# Shaping a nanobody against an AraC/XylS-type protein

An arginine stood out on the target surface, on a helix it shared with a methionine, a glutamate and other charged and nonpolar residues. That surface belonged to an HTH araC/xylS-type domain-containing protein from Eubacteriales, and our binder was a nanobody of 120 residues. Every structure here, and every gain, loss or tie, was computed rather than measured.

The target sequence: MEYNEKVSCIIDFINENLAGDLSLDALSRQFYTSRYHLLREFKKHAGCTLHQFIQRKRLIAAKEMLRRGGSVSDACNACGFGDYSNFIRAFRLNFGAPPGRYARNMNT

The starting nanobody: EVQLVESGGGLVQAGGSLRLSCAASGFTFSTYIVYWYRQAPGKEREWVAAISPNDYGGYADSVKGRFTISRDNSKNTVYLQMNSLKPEDTAVYYCNVFRVLPNDSIDDYWGQGTQVTVSS

Predicted structure:
Amino acid sequence: MEYNEKVSCIIDFINENLAGDLSLDALSRQFYTSRYHLLREFKKHAGCTLHQFIQRKRLIAAKEMLRRGGSVSDACNACGFGDYSNFIRAFRLNFGAPPGRYARNMNT
Amino acid sequence: EVQLVESGGGLVQAGGSLRLSCAASGFTFSTYIVYWYRQAPGKEREWVAAISPNDYGGYADSVKGRFTISRDNSKNTVYLQMNSLKPEDTAVYYCNVFRVLPNDSIDDYWGQGTQVTVSS
């Protein structure tokens, strides 16, 4: 399998398993590649790091859960974030407001 | 094709219990957050509960301690156990999943709903 096809399969897997185990070890085993090679080829073909891609997708899912009435704690836990403080910081950086204030300000 | 089918609704006396089921075909629940919503006549659809792939369960304040969401991956089915039912729980209950698409938009899948009626 060519690496551009492998990266496309990894992206599909991430999108289908967003709240699950997406650790580098899990992906390396799933796709039969070294951790170094996976990170390098992912960045080359996706245009961002693997971590950046996963985090962004998880933040989008978390934002949607907040819009639907979930608590900040629910969004953090359900979307696969392991560190509450990191979730708050990442959410603010990506969307311009912390999740609690964003949920209250999800007008229109 | 992707389908969600709710079942288990019905008429129950206040204080009673019901268990709703949502069965999926055309995709696998085990990798998705699965939601339950409800809509009473003349009201907006409201979130009730959600379950994540790691079995984290979240609940609306109005149902905490009374409702329990669970999943059976071998049957590709999610359950909502509803105890201590009240007349205000009367609604059509819907299950839902959403996906984050490659373009970062949200893609929703909804069941047809199952009616729950709680008489006093």

Numbering runs sequentially along each chain, not by an antibody scheme. In the starting model, that arginine, target R68, met binder Y37, N96, F98 and D108. The nanobody's CDR3 loop also reached target R56 and K57, while CDR2 lay against A19, D74, N77 and A78. A script chose the mutations, and each was made on, and compared with, the best design so far.

## Y56->I

Our calculations indicated that Y56->I strongly disfavored complex formation. In CDR2, the tyrosine had hydrogen-bonded to target D74 and rested against D74, N77 and A78. Isoleucine touched only N77, so a short, branched hydrocarbon probably covered this partly polar patch poorly.

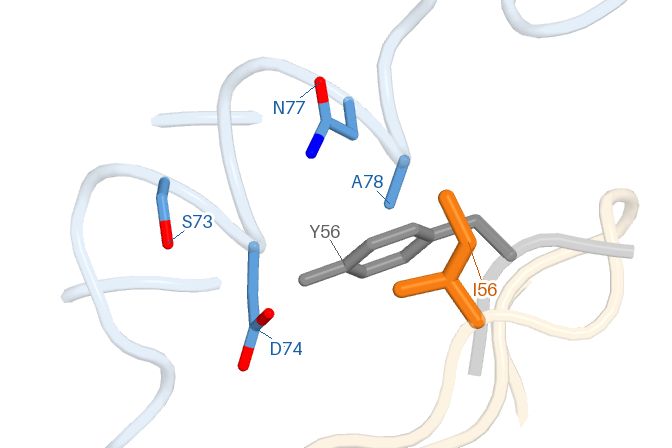
Y56->I near target D74, N77 and A78, with the old side chain gray, the new one orange and target residues blue. In every panel, a dashed line is a polar contact in that particular model; only those that persist from model to model count as bonds in the text.

## T31->Y

The predicted grip of the T31->Y variant on the target tightened. This CDR1 residue traded contact with target N17 for contact with E16, perhaps because the ring offered a broader surface. Binder I33 also moved from target A78 to M65, and binder Y35 and Y37 adjusted around R68, so the benefit may have been distributed. This became the best design so far.

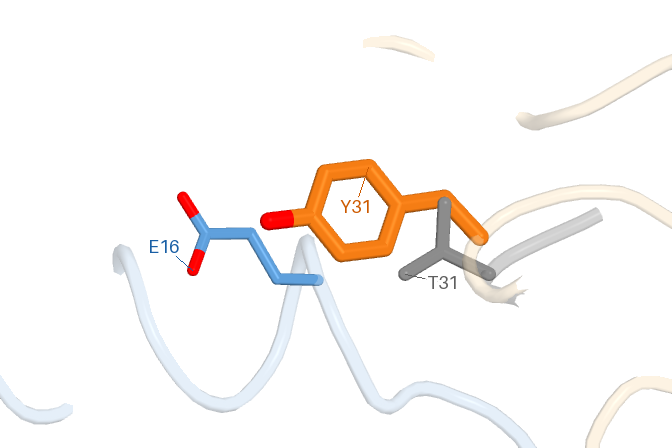
T31->Y beside target E16, with the old binder laid onto the new pose.

## G58->Y

With G58->Y, the models suggested, the binder might well bind about as before. The CDR2 glycine had only grazed target D74, whereas tyrosine lay against G70 and D74. Contacts elsewhere slipped, including binder Y35 with target M65, possibly cancelling the gain. The glycine stayed.

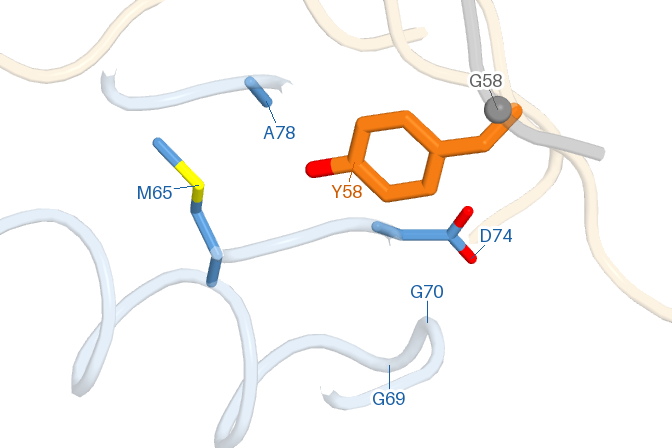
G58->Y with target M65, G69, G70, D74 and A78.

## P53->V

P53->V was calculated to disfavor complex formation. The CDR2 proline had rested on target A19, while valine just brushed E16. Proline restricts the backbone, so it may have helped shape the loop as well as supplying a contact.

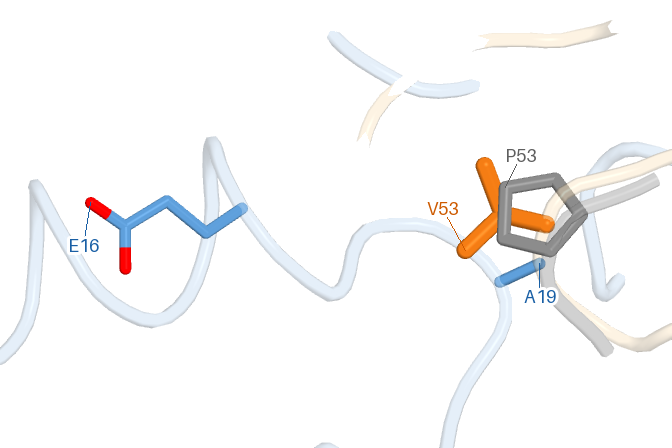
P53->V near target E16 and A19.

## Y56->W

The modelled grip of the Y56->W variant loosened. Tryptophan still covered target D74, N77 and A78, but the hydrogen bond to D74 disappeared, as did binder N54's packing against target A19. The bulkier ring may have unsettled its neighbors.

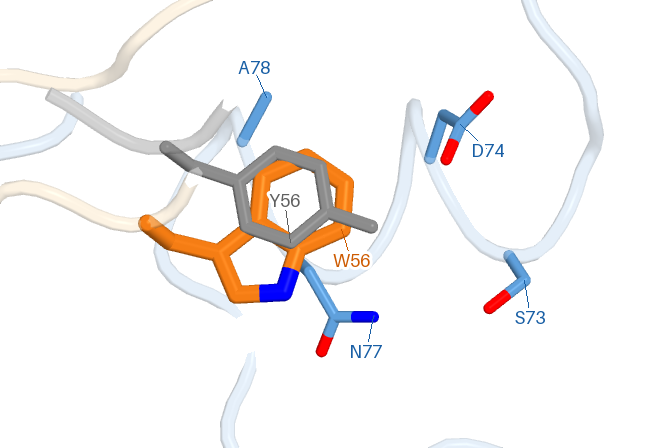
Y56->W with target S73, D74, N77 and A78.

## N103->Y

With N103->Y, the binder was expected to bind far less avidly. The CDR3 asparagine had scarcely reached target K57, and tyrosine found no lasting partner. Some distant contacts shifted, but little in them explains so large a drop. Asparagine tolerates unusual backbone angles and may have supported a turn.

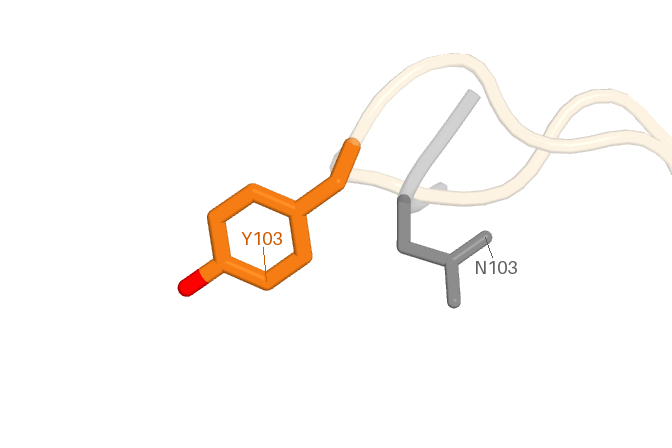
N103->Y, with no target residue close enough to be drawn.

## D108->E

Our calculations indicated that D108->E favored complex formation. Both acids at this CDR3 position formed a salt bridge with target R68, and no other contact changed. Glutamate's extra methylene plausibly let the charges meet more comfortably. The best design so far now carried T31->Y/D108->E.

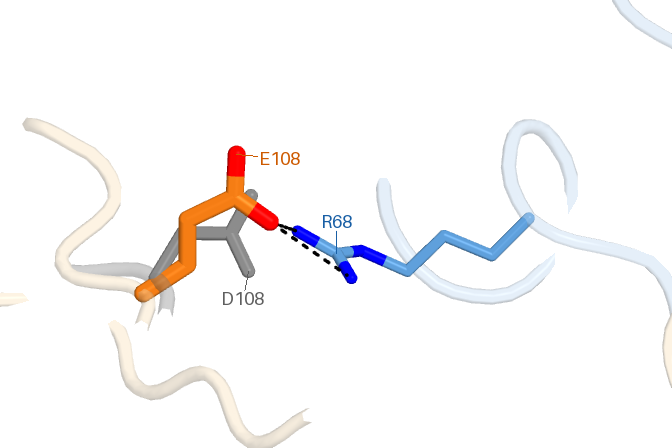
D108->E beside target R68.

## Y31->R

The computed grip of the Y31->R variant loosened sharply. Arginine kept the contact with target E16 and even added a salt bridge, but binder R99 lost its hydrogen bond to the backbone of target N15. An exposed charge pair competes with water, and it may have been poor compensation for that bond and the ring.

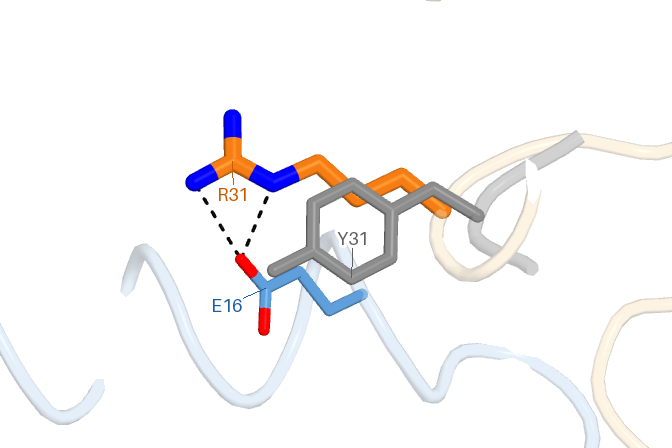
Y31->R beside target E16.

## S52->V

With S52->V, predicted binding became much less avid. The CDR2 serine had sat against target A78. Valine touched both A78 and M65, while binder R99 again let go of target N15. A branched side chain may have crowded a spot suited to something small and polar.

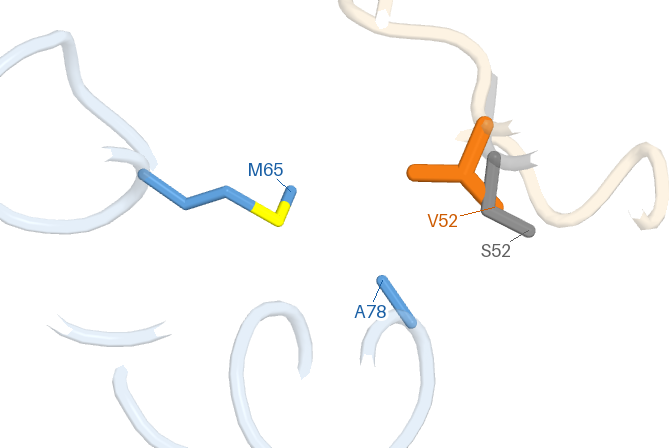
S52->V with target M65 and A78.

## R99->G

In our calculations, R99->G weighed heavily against complex formation. The CDR3 arginine had hydrogen-bonded to the backbone of target N15, and with glycine no reliable pose emerged. Losing the side chain probably removed an anchor and made the loop floppier.

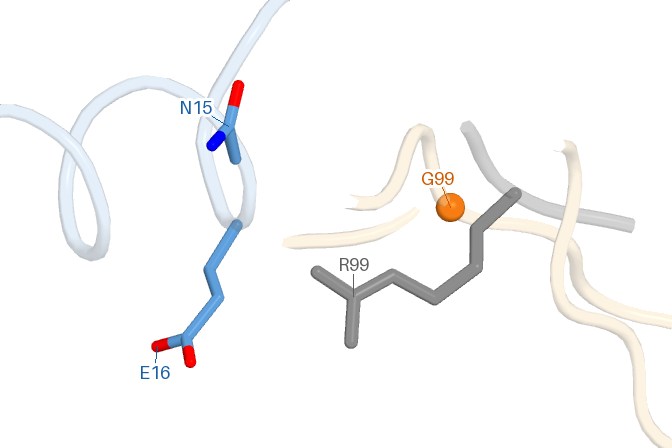
R99->G near target N15 and E16.

## N54->Y

The N54->Y variant's predicted hold on the target weakened. Like the CDR2 asparagine, tyrosine touched target A19 and hydrogen-bonded to its backbone. It also reached C79 and G80 and hydrogen-bonded to R58. However, binder R99 lost its bond to target N15, so accommodating the ring may have cost more than it earned.

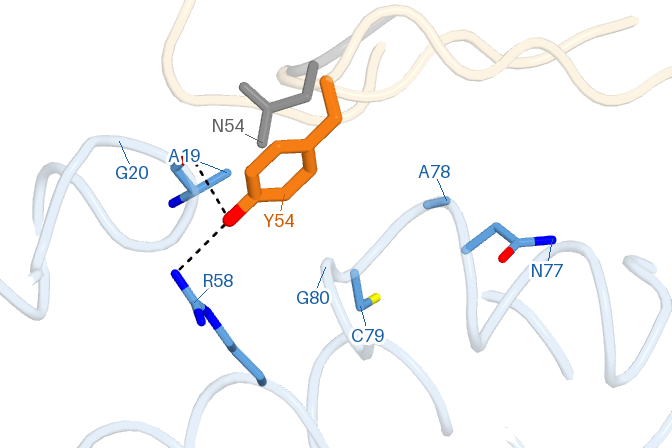
N54->Y near target A19, R58, C79 and G80, with the old binder laid onto the new pose.

## N54->S

With N54->S, the models pointed to less avid binding. Serine still touched target A19 but no longer bonded to its backbone. Taken with the tyrosine result, this suggested that asparagine was long enough to make the bond yet small enough to leave the interface undisturbed.

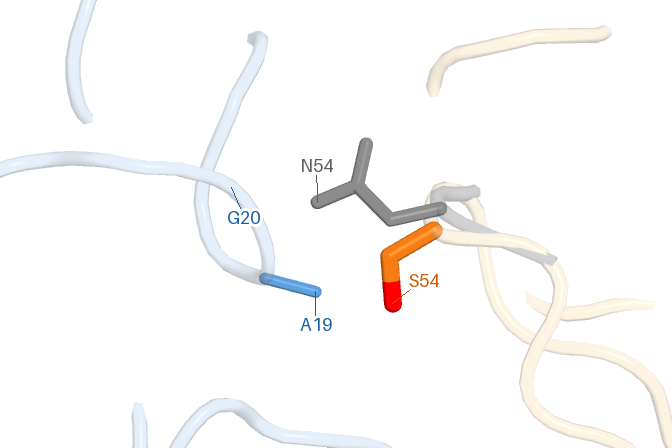
N54->S beside target A19 and G20.

## D104->V

Our calculations indicated that D104->V greatly disfavored complex formation. This CDR3 aspartate had formed salt bridges with target R56 and K57 and leaned on I60. The valine variant could not be placed with confidence, probably because a hydrocarbon offered those positive charges no partner.

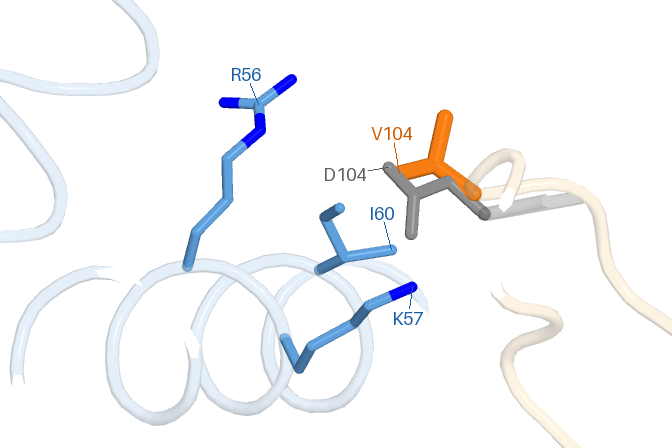
D104->V with target R56, K57 and I60.

## F98->I

The predicted grip of the F98->I variant slackened greatly. In CDR3, phenylalanine had spread across target E64, M65 and R68. Isoleucine yielded no trustworthy pose, suggesting that hydrophobicity alone could not replace a flat ring.

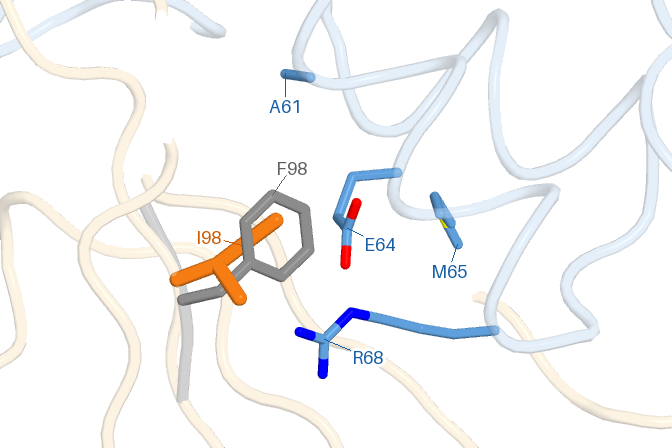
F98->I with target A61, E64, M65 and R68.

## F98->E

With F98->E, the binder was predicted to bind far less avidly. The ring's contacts gave way to an uncertain pose. Although target R68 was nearby, glutamate would have brought a like charge toward E64 and covered M65 poorly.

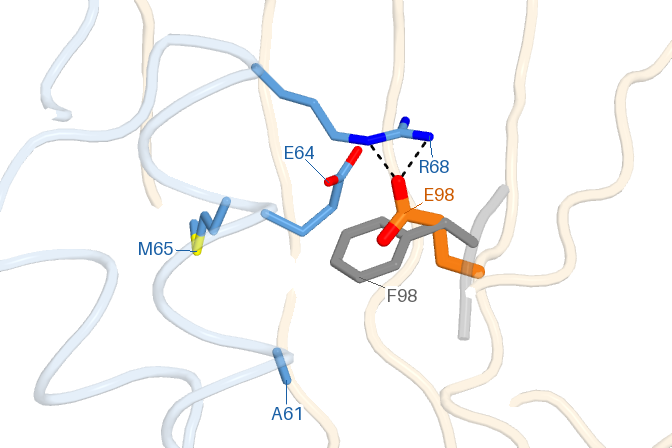
F98->E with target A61, E64, M65 and R68.

## D104->G

D104->G was computed to disfavor the complex strongly. Glycine only skimmed target K57 and I60, the salt bridges vanished, and binder R99 lost its bond to target N15. As with valine, the missing negative charge was the likeliest cause.

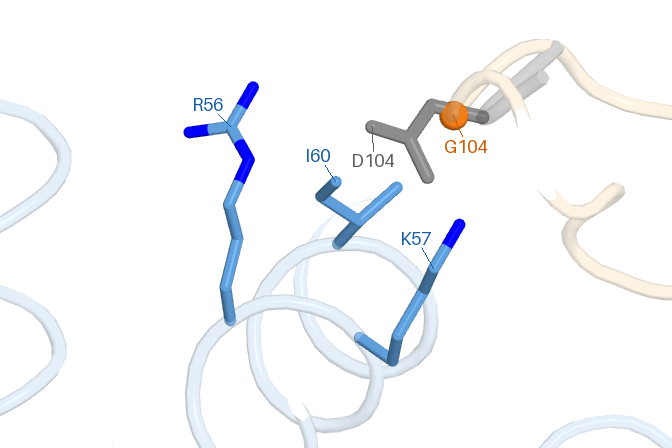
D104->G with target R56, K57 and I60.

## Y56->R

The modelled grip of the Y56->R variant tightened. The binder's new arginine kept contact with target N77 and A78 but gave up D74, forming no salt bridge despite their opposite charges. Meanwhile, binder S52 and N54 gained hydrogen bonds to the backbone of target A78.

The tyrosine's bond to D74 was therefore dispensable. A long, flexible side chain may have let CDR2 settle closer in a way that isoleucine and tryptophan had not, although those were tried in earlier backgrounds. This became the best design so far.

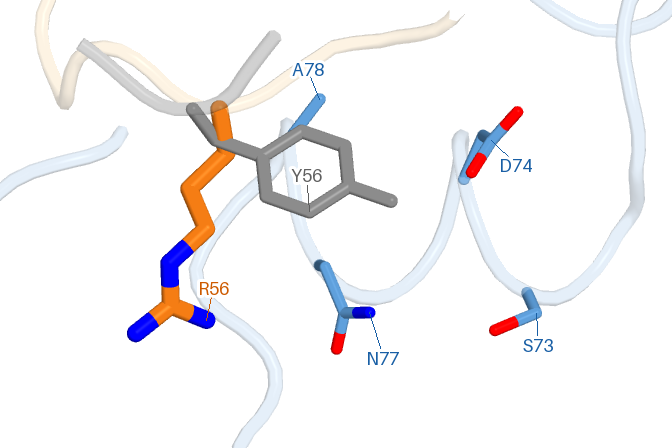
Y56->R with target S73, D74, N77 and A78.

## E108->R

With E108->R, the models anticipated far less avid binding. The glutamate had paired with target R68, and reversing its charge left no dependable pose. Repulsion between the arginines was the natural inference.

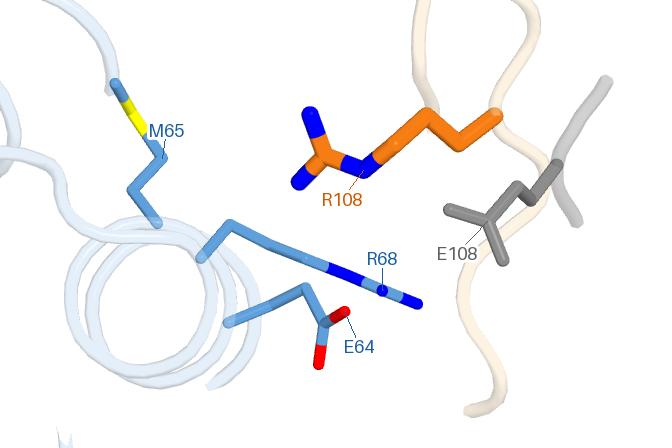
E108->R near target E64, M65 and R68.

## F98->L

Our calculations indicated that F98->L strongly disfavored complex formation. Where phenylalanine had covered target E64, M65 and R68, leucine produced no credible pose. Alongside isoleucine and glutamate, it suggested a need for a broad aromatic face here.

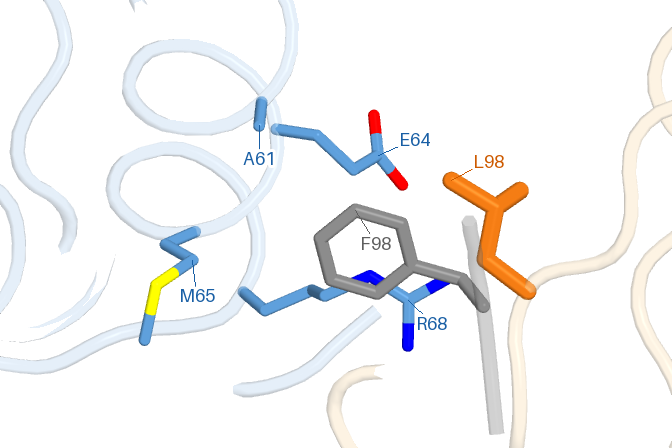
F98->L near target A61, E64, M65 and R68, with the variant laid onto the earlier design's pose.

## The best design overall

The best design carried T31->Y/Y56->R/D108->E. It was predicted to bind far better than the starting nanobody, and its interface was modelled with confidence.

Its sequence: EVQLVESGGGLVQAGGSLRLSCAASGFTFSYYIVYWYRQAPGKEREWVAAISPNDRGGYADSVKGRFTISRDNSKNTVYLQMNSLKPEDTAVYYCNVFRVLPNDSIDEYWGQGTQVTVSS

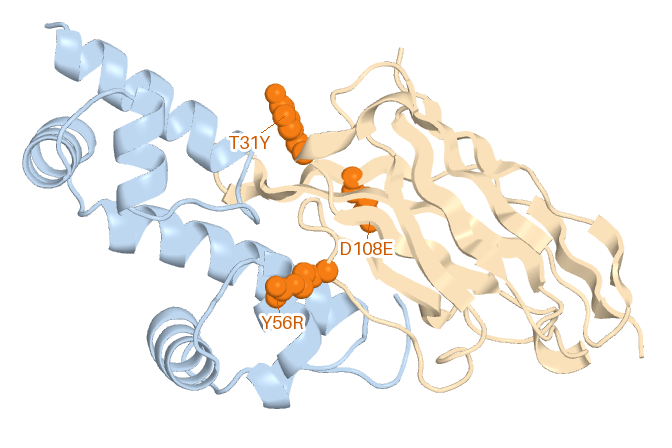
The whole final complex, with the target pale blue, the binder pale orange and side chains that differ from the start as orange spheres.

## What this target wants from a binder

The predictions favored a CDR3 that answered the target's positive charges. That meant an acid at binder 108 for target R68, preferably glutamate, and aspartate at 104 for target R56 and K57. They also favored phenylalanine at binder 98 across target E64, M65 and R68, arginine at 99 for the N15 backbone, and asparagine at 103. Binder V100 against target L18, I60 and A61, and W47 against G69 and G70, added packing but were never varied.

In the other loops, the models preferred tyrosine at binder 31 beside target E16, compact S52, P53 and N54 near target A19 and A78, and arginine at binder 56 over target N77 and A78.

The predictions argued against removing or reversing the CDR3 acids, replacing the ring at binder 98, stripping the side chain from 99, or adding bulk at 52, 54 or 103. New contacts alone were a poor guide, since several designs that gained them also lost the bond to the target's N15 backbone and were predicted to bind less well.